Student: The target is 8-oxo-dGTP diphosphatase from an uncultured bacterium.

Target sequence: MMPVVVGIIRNPLGEILIAKRPEHKYKGGLWEFPGGKIEPSETPLDALKRELREELNIEVIKAESWLQCEYDYSDRFVLLHIWNVTQFSGNPEGVEGQPLCWVSQNNLKQFTFPEGNQVILDKLSRC

Starting nanobody, numbered sequentially along the chain: QVQLVESGGGLVQAGGSLRLSCAASGSISDIKVMGWYRQAPGKQRDFLAVIRGRRIRAYADSVKGRFTISRDNAKNTAYLQMNSLKVEDTAVYYCAASDSYDKPDEYWGQGTQVTVSS

The predicted pose of the binder on its target:
Amino acid sequence: MMPVVVGIIRNPLGEILIAKRPEHKYKGGLWEFPGGKIEPSETPLDALKRELREELNIEVIKAESWLQCEYDYSDRFVLLHIWNVTQFSGNPEGVEGQPLCWVSQNNLKQFTFPEGNQVILDKLSRC
Amino acid sequence: QVQLVESGGGLVQAGGSLRLSCAASGSISDIKVMGWYRQAPGKQRDFLAVIRGRRIRAYADSVKGRFTISRDNAKNTAYLQMNSLKVEDTAVYYCAASDSYDKPDEYWGQGTQVTVSS
């Protein structure tokens, strides 16, 4: 089972931050919620802080664990640890040059996400 | 119309286990999403677990590791195995289902009471 952490990051307008995968990586060109693999010696929160610092140049101050999603690929099993980032410092930037976008919850479905992220979209899309 | 019937609720001691069932019937040919929710007195309804298609299972963090959702497609039935129950798990438990990924909680059951005593 491959553990992954994902951060749901909101600005004061309630918009959610998404990032575009580099074209050369697995599922390149799709949008995703920021995050990455959890290393063997890390807690999910440690991994979240490290990934968001490395990818977005922000410091997580407060975050809350929200959901865990199990996705059964044909060749592997992934466990997503999904966290709400309730407080951070810094201004997000694509440290590797990746495009970022602040998107309202109502507009998230205009973007293409990997299948494993669909439960996140379901739970963010409240009527 | 689709009908959802929950069963398996009841009174259990803390640390114990229960298995809830949700049987779907009626004019539905292919259920895409089945999930479990609960509502304690005076609180909003909380998400617990969902099976989306055949490959995705998701859990609220508060129950991951203690609760397991599963499904028997031949019976159109979802199950919620609840282990290591705590007094704070006391609530009415609801099943929800849909034949559409766009509205994952279109149909709801009547609910079954789970009471965890110390």
């Amino acid at each position: 089972m491959m553990p992954v952490v994902v951060g749901i990051i909101r600005n004061p307008l309630g918009e959610i931050l998404i990032a575009k995968r580099p074209e050369h990586k697995y599922k390149g060109g799709l949008w995703e919620f920021p995050g990455g693999k959890i290393e063997p010696s890390e807690t999910p929160l440690d991994a979240l802080k490290r990934e968001l610092r490395e990818e977005l140049n922000i410091e997580v101050i407060k975050a809350e664990s929200w959901l865990q999603c199990e996705y059964d690929y044909s060749d592997r099993f992934v466990l997503l640890h999904i966290w709400n980032v309730t407080q951070f410092s810094g201004n997000p930037e694509g440290v590797e040059g990746q495009p970022l976008c602040w998107v309202s919850q109502n507009n998230l479905k205009q973007f293409t996400f990997p299948e494993g992220n669909q439960v996140i979209l379901d739970k963010l899309s409240r009527c | 119309q689709v009908q959802l019937v929950e069963s398996g609720g009841g009174l259990v001691q803390a640390g114990g286990s229960l298995r809830l069932s949700c049987a779907a019937s009626g004019s539905i040919s292919d259920i895409k999403v089945m999930g479990w929710y609960r509502q304690a007195p005076g609180k909003q309804r909380d998400f617990l677990a969902v099976i989306r298609g055949r490959r995705i299972r998701a859990y609220a963090d508060s129950v991951k590791g203690r609760f397991t959702i599963s499904r028997d497609n031949a019976k159109n039935t979802a199950y919620l195995q609840m282990n290591s129950l705590k007094v704070e798990d006391t609530a009415v438990y609801y099943c929800a289902a849909s034949d559409s990924y766009d509205k994952p909680d279109e149909y709801w059951g009547q609910g079954t009471q789970v009471t965890v005593s110390s």

Tutor: All structures and binding changes here are computed predictions, not observations.

Student: The first round changes A to V at position 58, in CDR2. Should it bind worse than the starting design?

Tutor: Yes, far worse, by prediction. A58 nestles against target C69 and V119, and with valine no reliable pose emerges. Two extra methyl groups may be too much here.

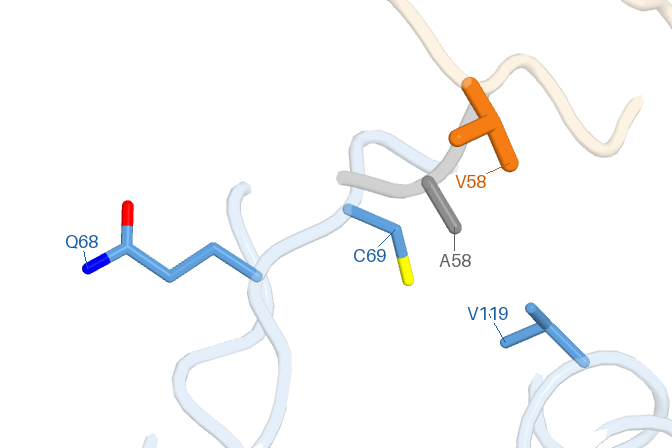
A to V at position 58 near target Q68, C69 and V119, with the old side chain gray, the new orange and target residues blue. Each close-up shows one of several predicted models, with close polar atoms joined by dashes; the discussion ignores those that don't recur across predictions.

Student: Suppose we swap R to N at position 57, also in CDR2. Is that an upgrade?

Tutor: No, a large predicted downgrade. R57 meets target E70 through a backbone hydrogen bond and a salt bridge. Short, neutral asparagine cannot form that bridge, which may explain why the model finds no convincing pose.

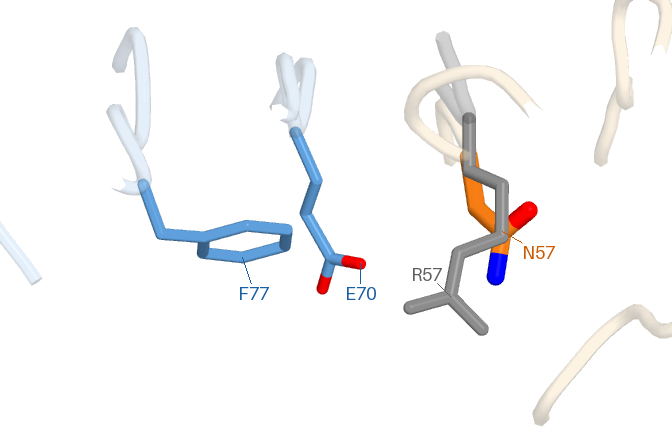
R to N at position 57, overlaid on the parent's pose, with target E70 and F77.

Student: Does R to T at position 52, in CDR2, tighten or loosen the modelled complex?

Tutor: It loosens it greatly. R52 lies against target Q118 and V119 and forms a salt bridge with D122. Threonine probably lacks the reach to replace those contacts, and its pose is uncertain.

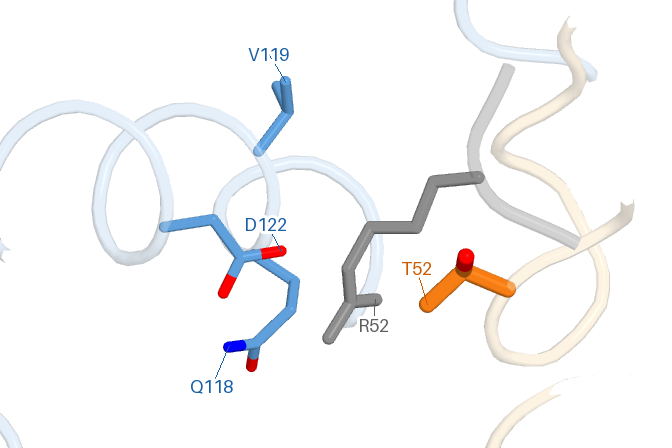
R to T at position 52, with target Q118, V119 and D122.

Student: How does V to I at position 33, in CDR1, change binding?

Tutor: It boosts predicted binding, so this variant becomes the parent. V33 has no consistent target contact, while isoleucine just grazes target D122. The added carbon may fill a little space, though so faint a contact hardly explains the gain.

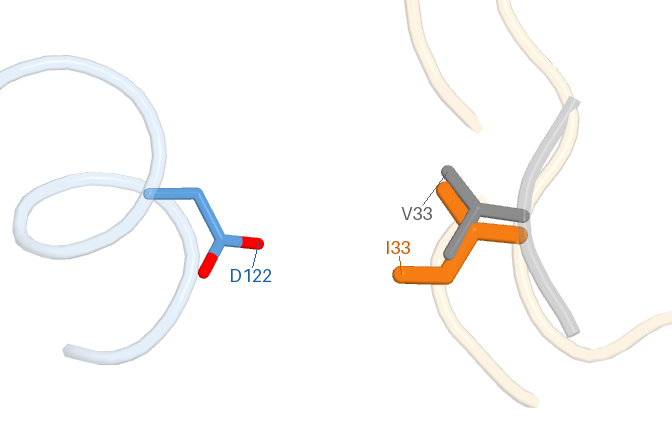
V to I at position 33, with target D122.

Student: Should I expect I to L at position 56, in CDR2, to boost binding?

Tutor: Yes, a boost is predicted, and the parent now carries both I33 and L56. Isoleucine touches target Y71, E115 and V119; leucine keeps Y71 and V119 but trades E115 for G116 and Q118. Branching farther from the backbone, it seems to fit better between the target's strand and helix. Binder R55 also gains a hydrogen bond to the backbone of target D72, while binder R52 now sits near the like charge of target K109.

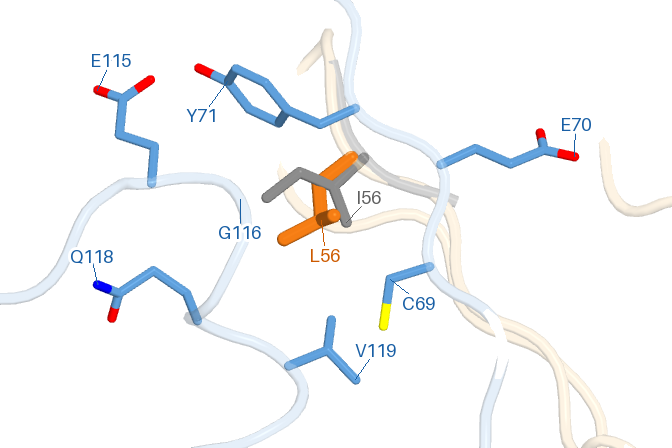
I to L at position 56, with target C69, E70, Y71, E115, G116, Q118 and V119.

Student: True or false: P to Y at position 104, in CDR3, strengthens binding.

Tutor: False; predicted binding weakens. Proline rests against target D122. Tyrosine keeps that contact and adds a hydrogen bond to it, but binder Y37 loses its hydrogen bond to target K123. The larger ring may unsettle its surroundings.

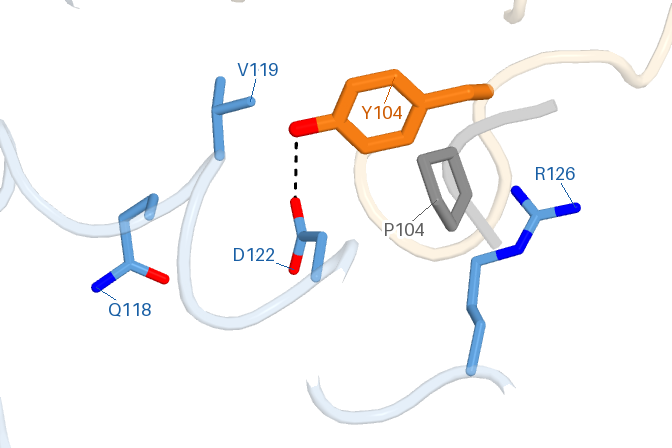
P to Y at position 104, with target Q118, V119, D122 and R126.

Student: Should R to G at position 52 bind worse than the parent?

Tutor: Yes, the prediction is far worse, with no trustworthy pose. Glycine has no side chain to cover target Q118 and V119 or pair with D122. Removing the charge near target K109 apparently cannot compensate.

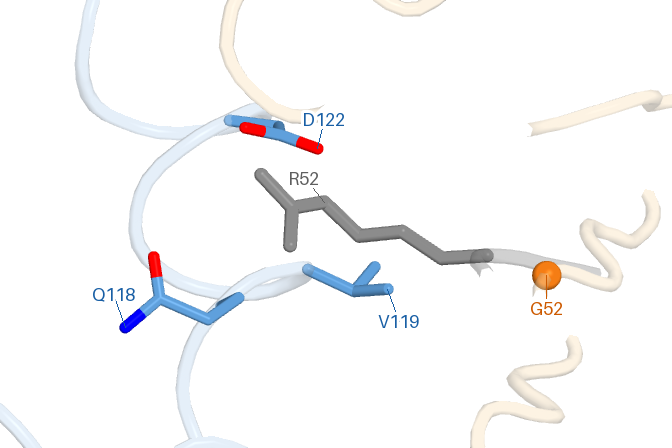
R to G at position 52, overlaid on the parent's pose, with target Q118, V119 and D122.

Student: Would A to V at position 58 be an upgrade on the current parent?

Tutor: No, it is a large predicted downgrade here too. Valine adds target L67 to alanine's contacts with C69 and V119, but binder L56 loses touch with target Q118. The extra bulk plausibly displaces the neighbouring loop residues.

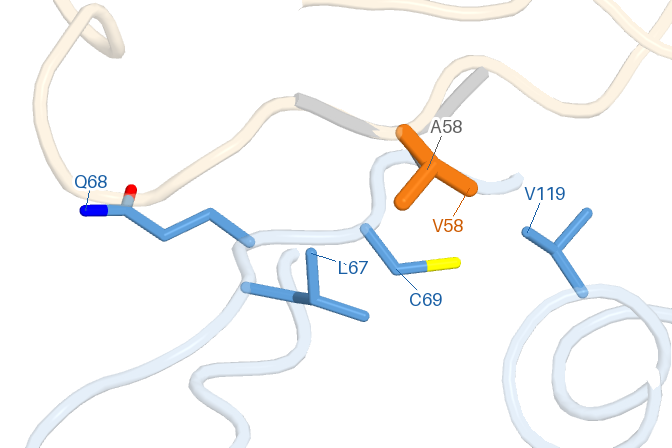
A to V at position 58, with target L67, Q68, C69 and V119.

Student: Does E to A at position 106, in CDR3, tighten or loosen the modelled complex?

Tutor: Neither; it is about the same, and the parent stays. Neither residue holds a contact with the target, so this charge seems dispensable.

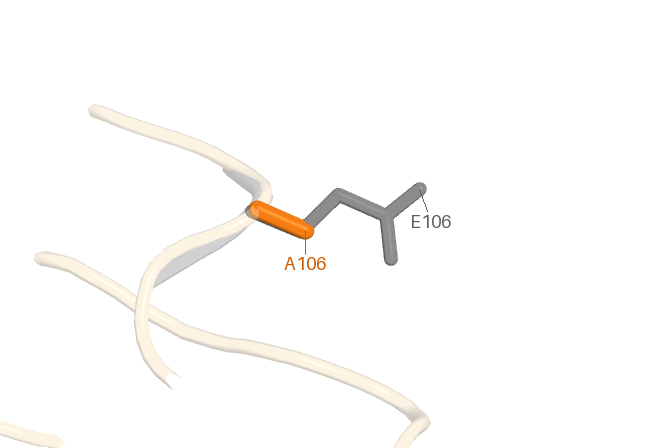
E to A at position 106, with no target residue close enough to draw.

Student: What does L to V at position 56 do to binding?

Tutor: It sharply erodes predicted binding, leaving no dependable pose. Valine is hydrophobic but one carbon smaller, probably too short to span target Y71, G116, Q118 and V119 as leucine does.

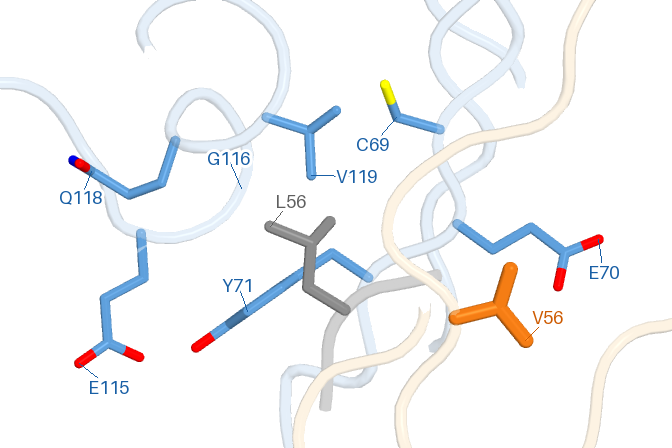
L to V at position 56, overlaid on the parent's pose, with target C69, E70, Y71, E115, G116, Q118 and V119.

Student: Should I expect a boost from L to H at position 56?

Tutor: No, expect a steep decline; the model cannot place this variant with confidence. Histidine's flat, polar ring is likely a poor replacement for leucine against target Y71 and V119.

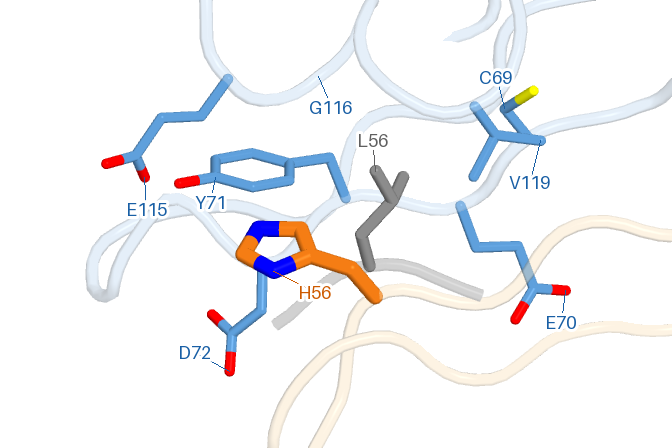
L to H at position 56, overlaid on the parent's pose, with target C69, E70, Y71, D72, E115, G116 and V119.

Student: True or false: Y to F at position 101, in CDR3, strengthens binding.

Tutor: False; predicted binding is essentially unchanged, so the parent keeps tyrosine. Y101 only brushes target K109 and D122, and phenylalanine still brushes D122. The hydroxyl appears to contribute little.

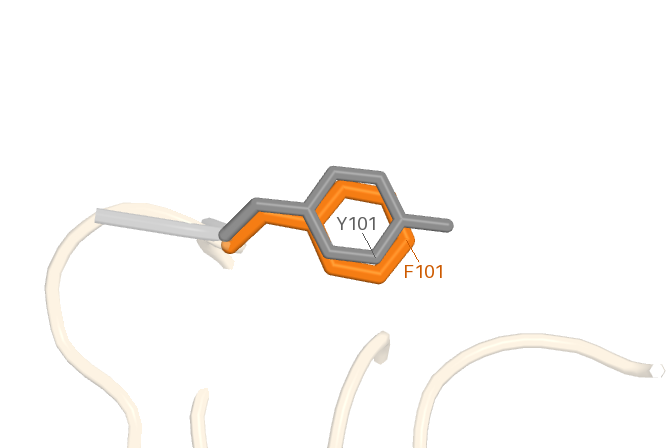
Y to F at position 101, with no target residue close enough to draw.

Student: Should R to Y at position 52 bind worse than the parent?

Tutor: Yes, it is predicted to be worse. Tyrosine still covers target Q118 and V119 and reaches D122, with a hydrogen bond replacing the salt bridge. Elsewhere, binder Y37, L56 and P104 lose their contacts with target K123, Q118 and D122, respectively. Since threonine and glycine suffer larger drops, both reach and positive charge seem to matter.

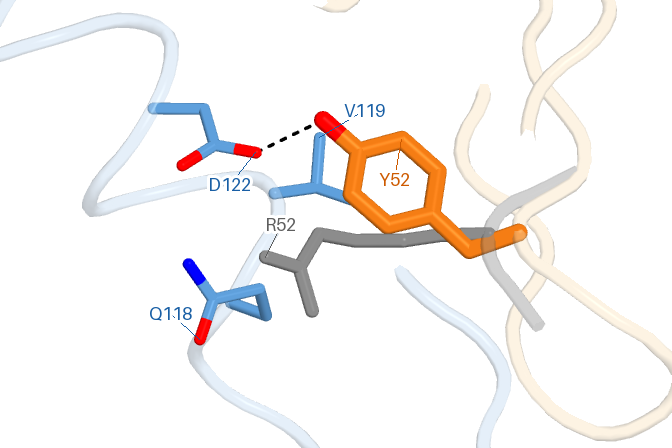
R to Y at position 52, with target Q118, V119 and D122.

Student: Suppose we swap L to N at position 56. Is that an upgrade?

Tutor: No, a large predicted downgrade, with no credible pose. Asparagine resembles leucine in shape but would put a polar amide against target Y71 and V119. Taken with the other substitutions here, this suggests a need for both hydrophobicity and sufficient size.

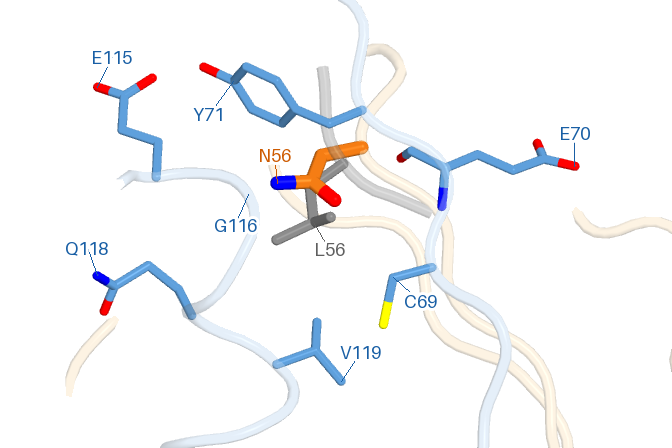
L to N at position 56, overlaid on the parent's pose, with target C69, E70, Y71, E115, G116, Q118 and V119.

Student: Does Y to D at position 59, in CDR2, tighten or loosen the modelled complex?

Tutor: It loosens it greatly. Y59 makes a backbone hydrogen bond with target Q68. With aspartate that bond disappears, the pose shifts, and binder K64 no longer rests on Q68. Aspartate generally favors strands less than tyrosine does, so it may disrupt the backbone pairing.

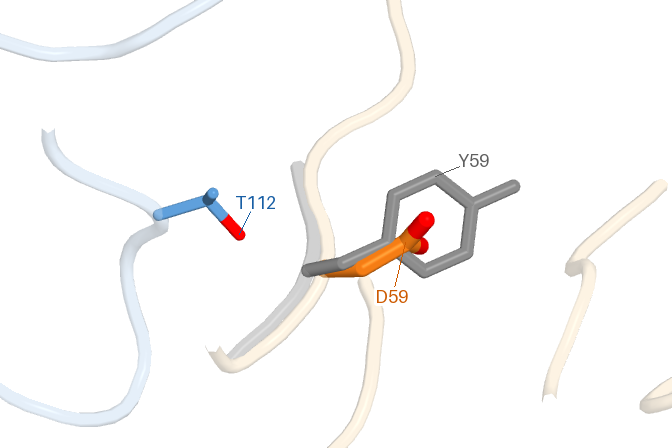
Y to D at position 59, with the parent overlaid on the new pose and target T112 shown.

Student: How does Y to G at position 101 change binding?

Tutor: It severely erodes predicted binding. The faint contacts with target K109 and D122 vanish, while binder R52 loses contact with target V119, and binder L56 with target Q118. Because phenylalanine is tolerated, the ring may brace the binder's loops, or glycine may make CDR3 too flexible.

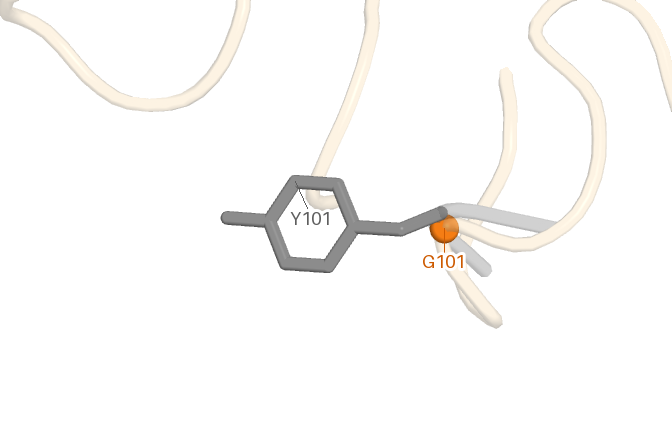
Y to G at position 101, with no target residue close enough to draw.

Student: Which design comes out best overall?

Tutor: The one combining V to I at position 33 with I to L at position 56. It is predicted to bind far better than the start, with a confidently modelled interface.

Its sequence is: QVQLVESGGGLVQAGGSLRLSCAASGSISDIKIMGWYRQAPGKQRDFLAVIRGRRLRAYADSVKGRFTISRDNAKNTAYLQMNSLKVEDTAVYYCAASDSYDKPDEYWGQGTQVTVSS

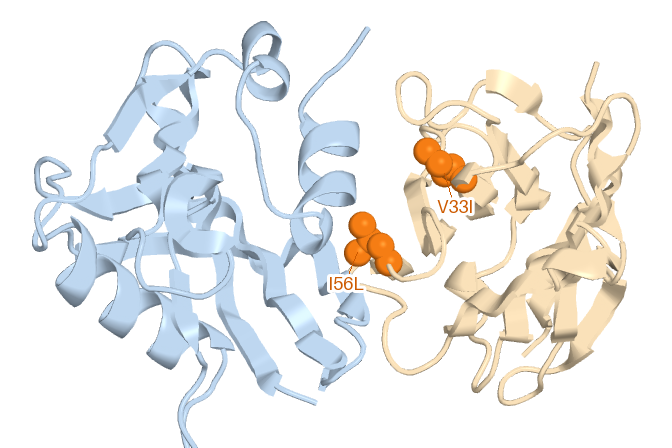
The final complex, with the target pale blue, the binder pale orange and the substituted side chains as orange spheres.

Student: What does this target want from a binder?

Tutor: The predictions favor a CDR2 that pairs with the target's strand, binder R55, R57 and Y59 making backbone hydrogen bonds to target D72, E70 and Q68. Framework D61 extends that pairing to target W66, and binder K64 forms a salt bridge with target E70. Arginine is preferred to asparagine at 57, although its own salt bridge is absent from the final model.

Against the target's helix, they favor leucine at binder position 56, small alanine at 58, and a long, positive arginine at 52 to reach target D122. Binder Y37 and F47 meet target K123. At the margins, they favor isoleucine at 33, proline at 104 and an aromatic ring at 101.

They disfavor shorter or polar side chains at 56, short or neutral ones at 52, aspartate at 59 and glycine at 101. Extra bulk at 58 or 104 also fares worse in the models, where a new contact comes with the loss of an existing one.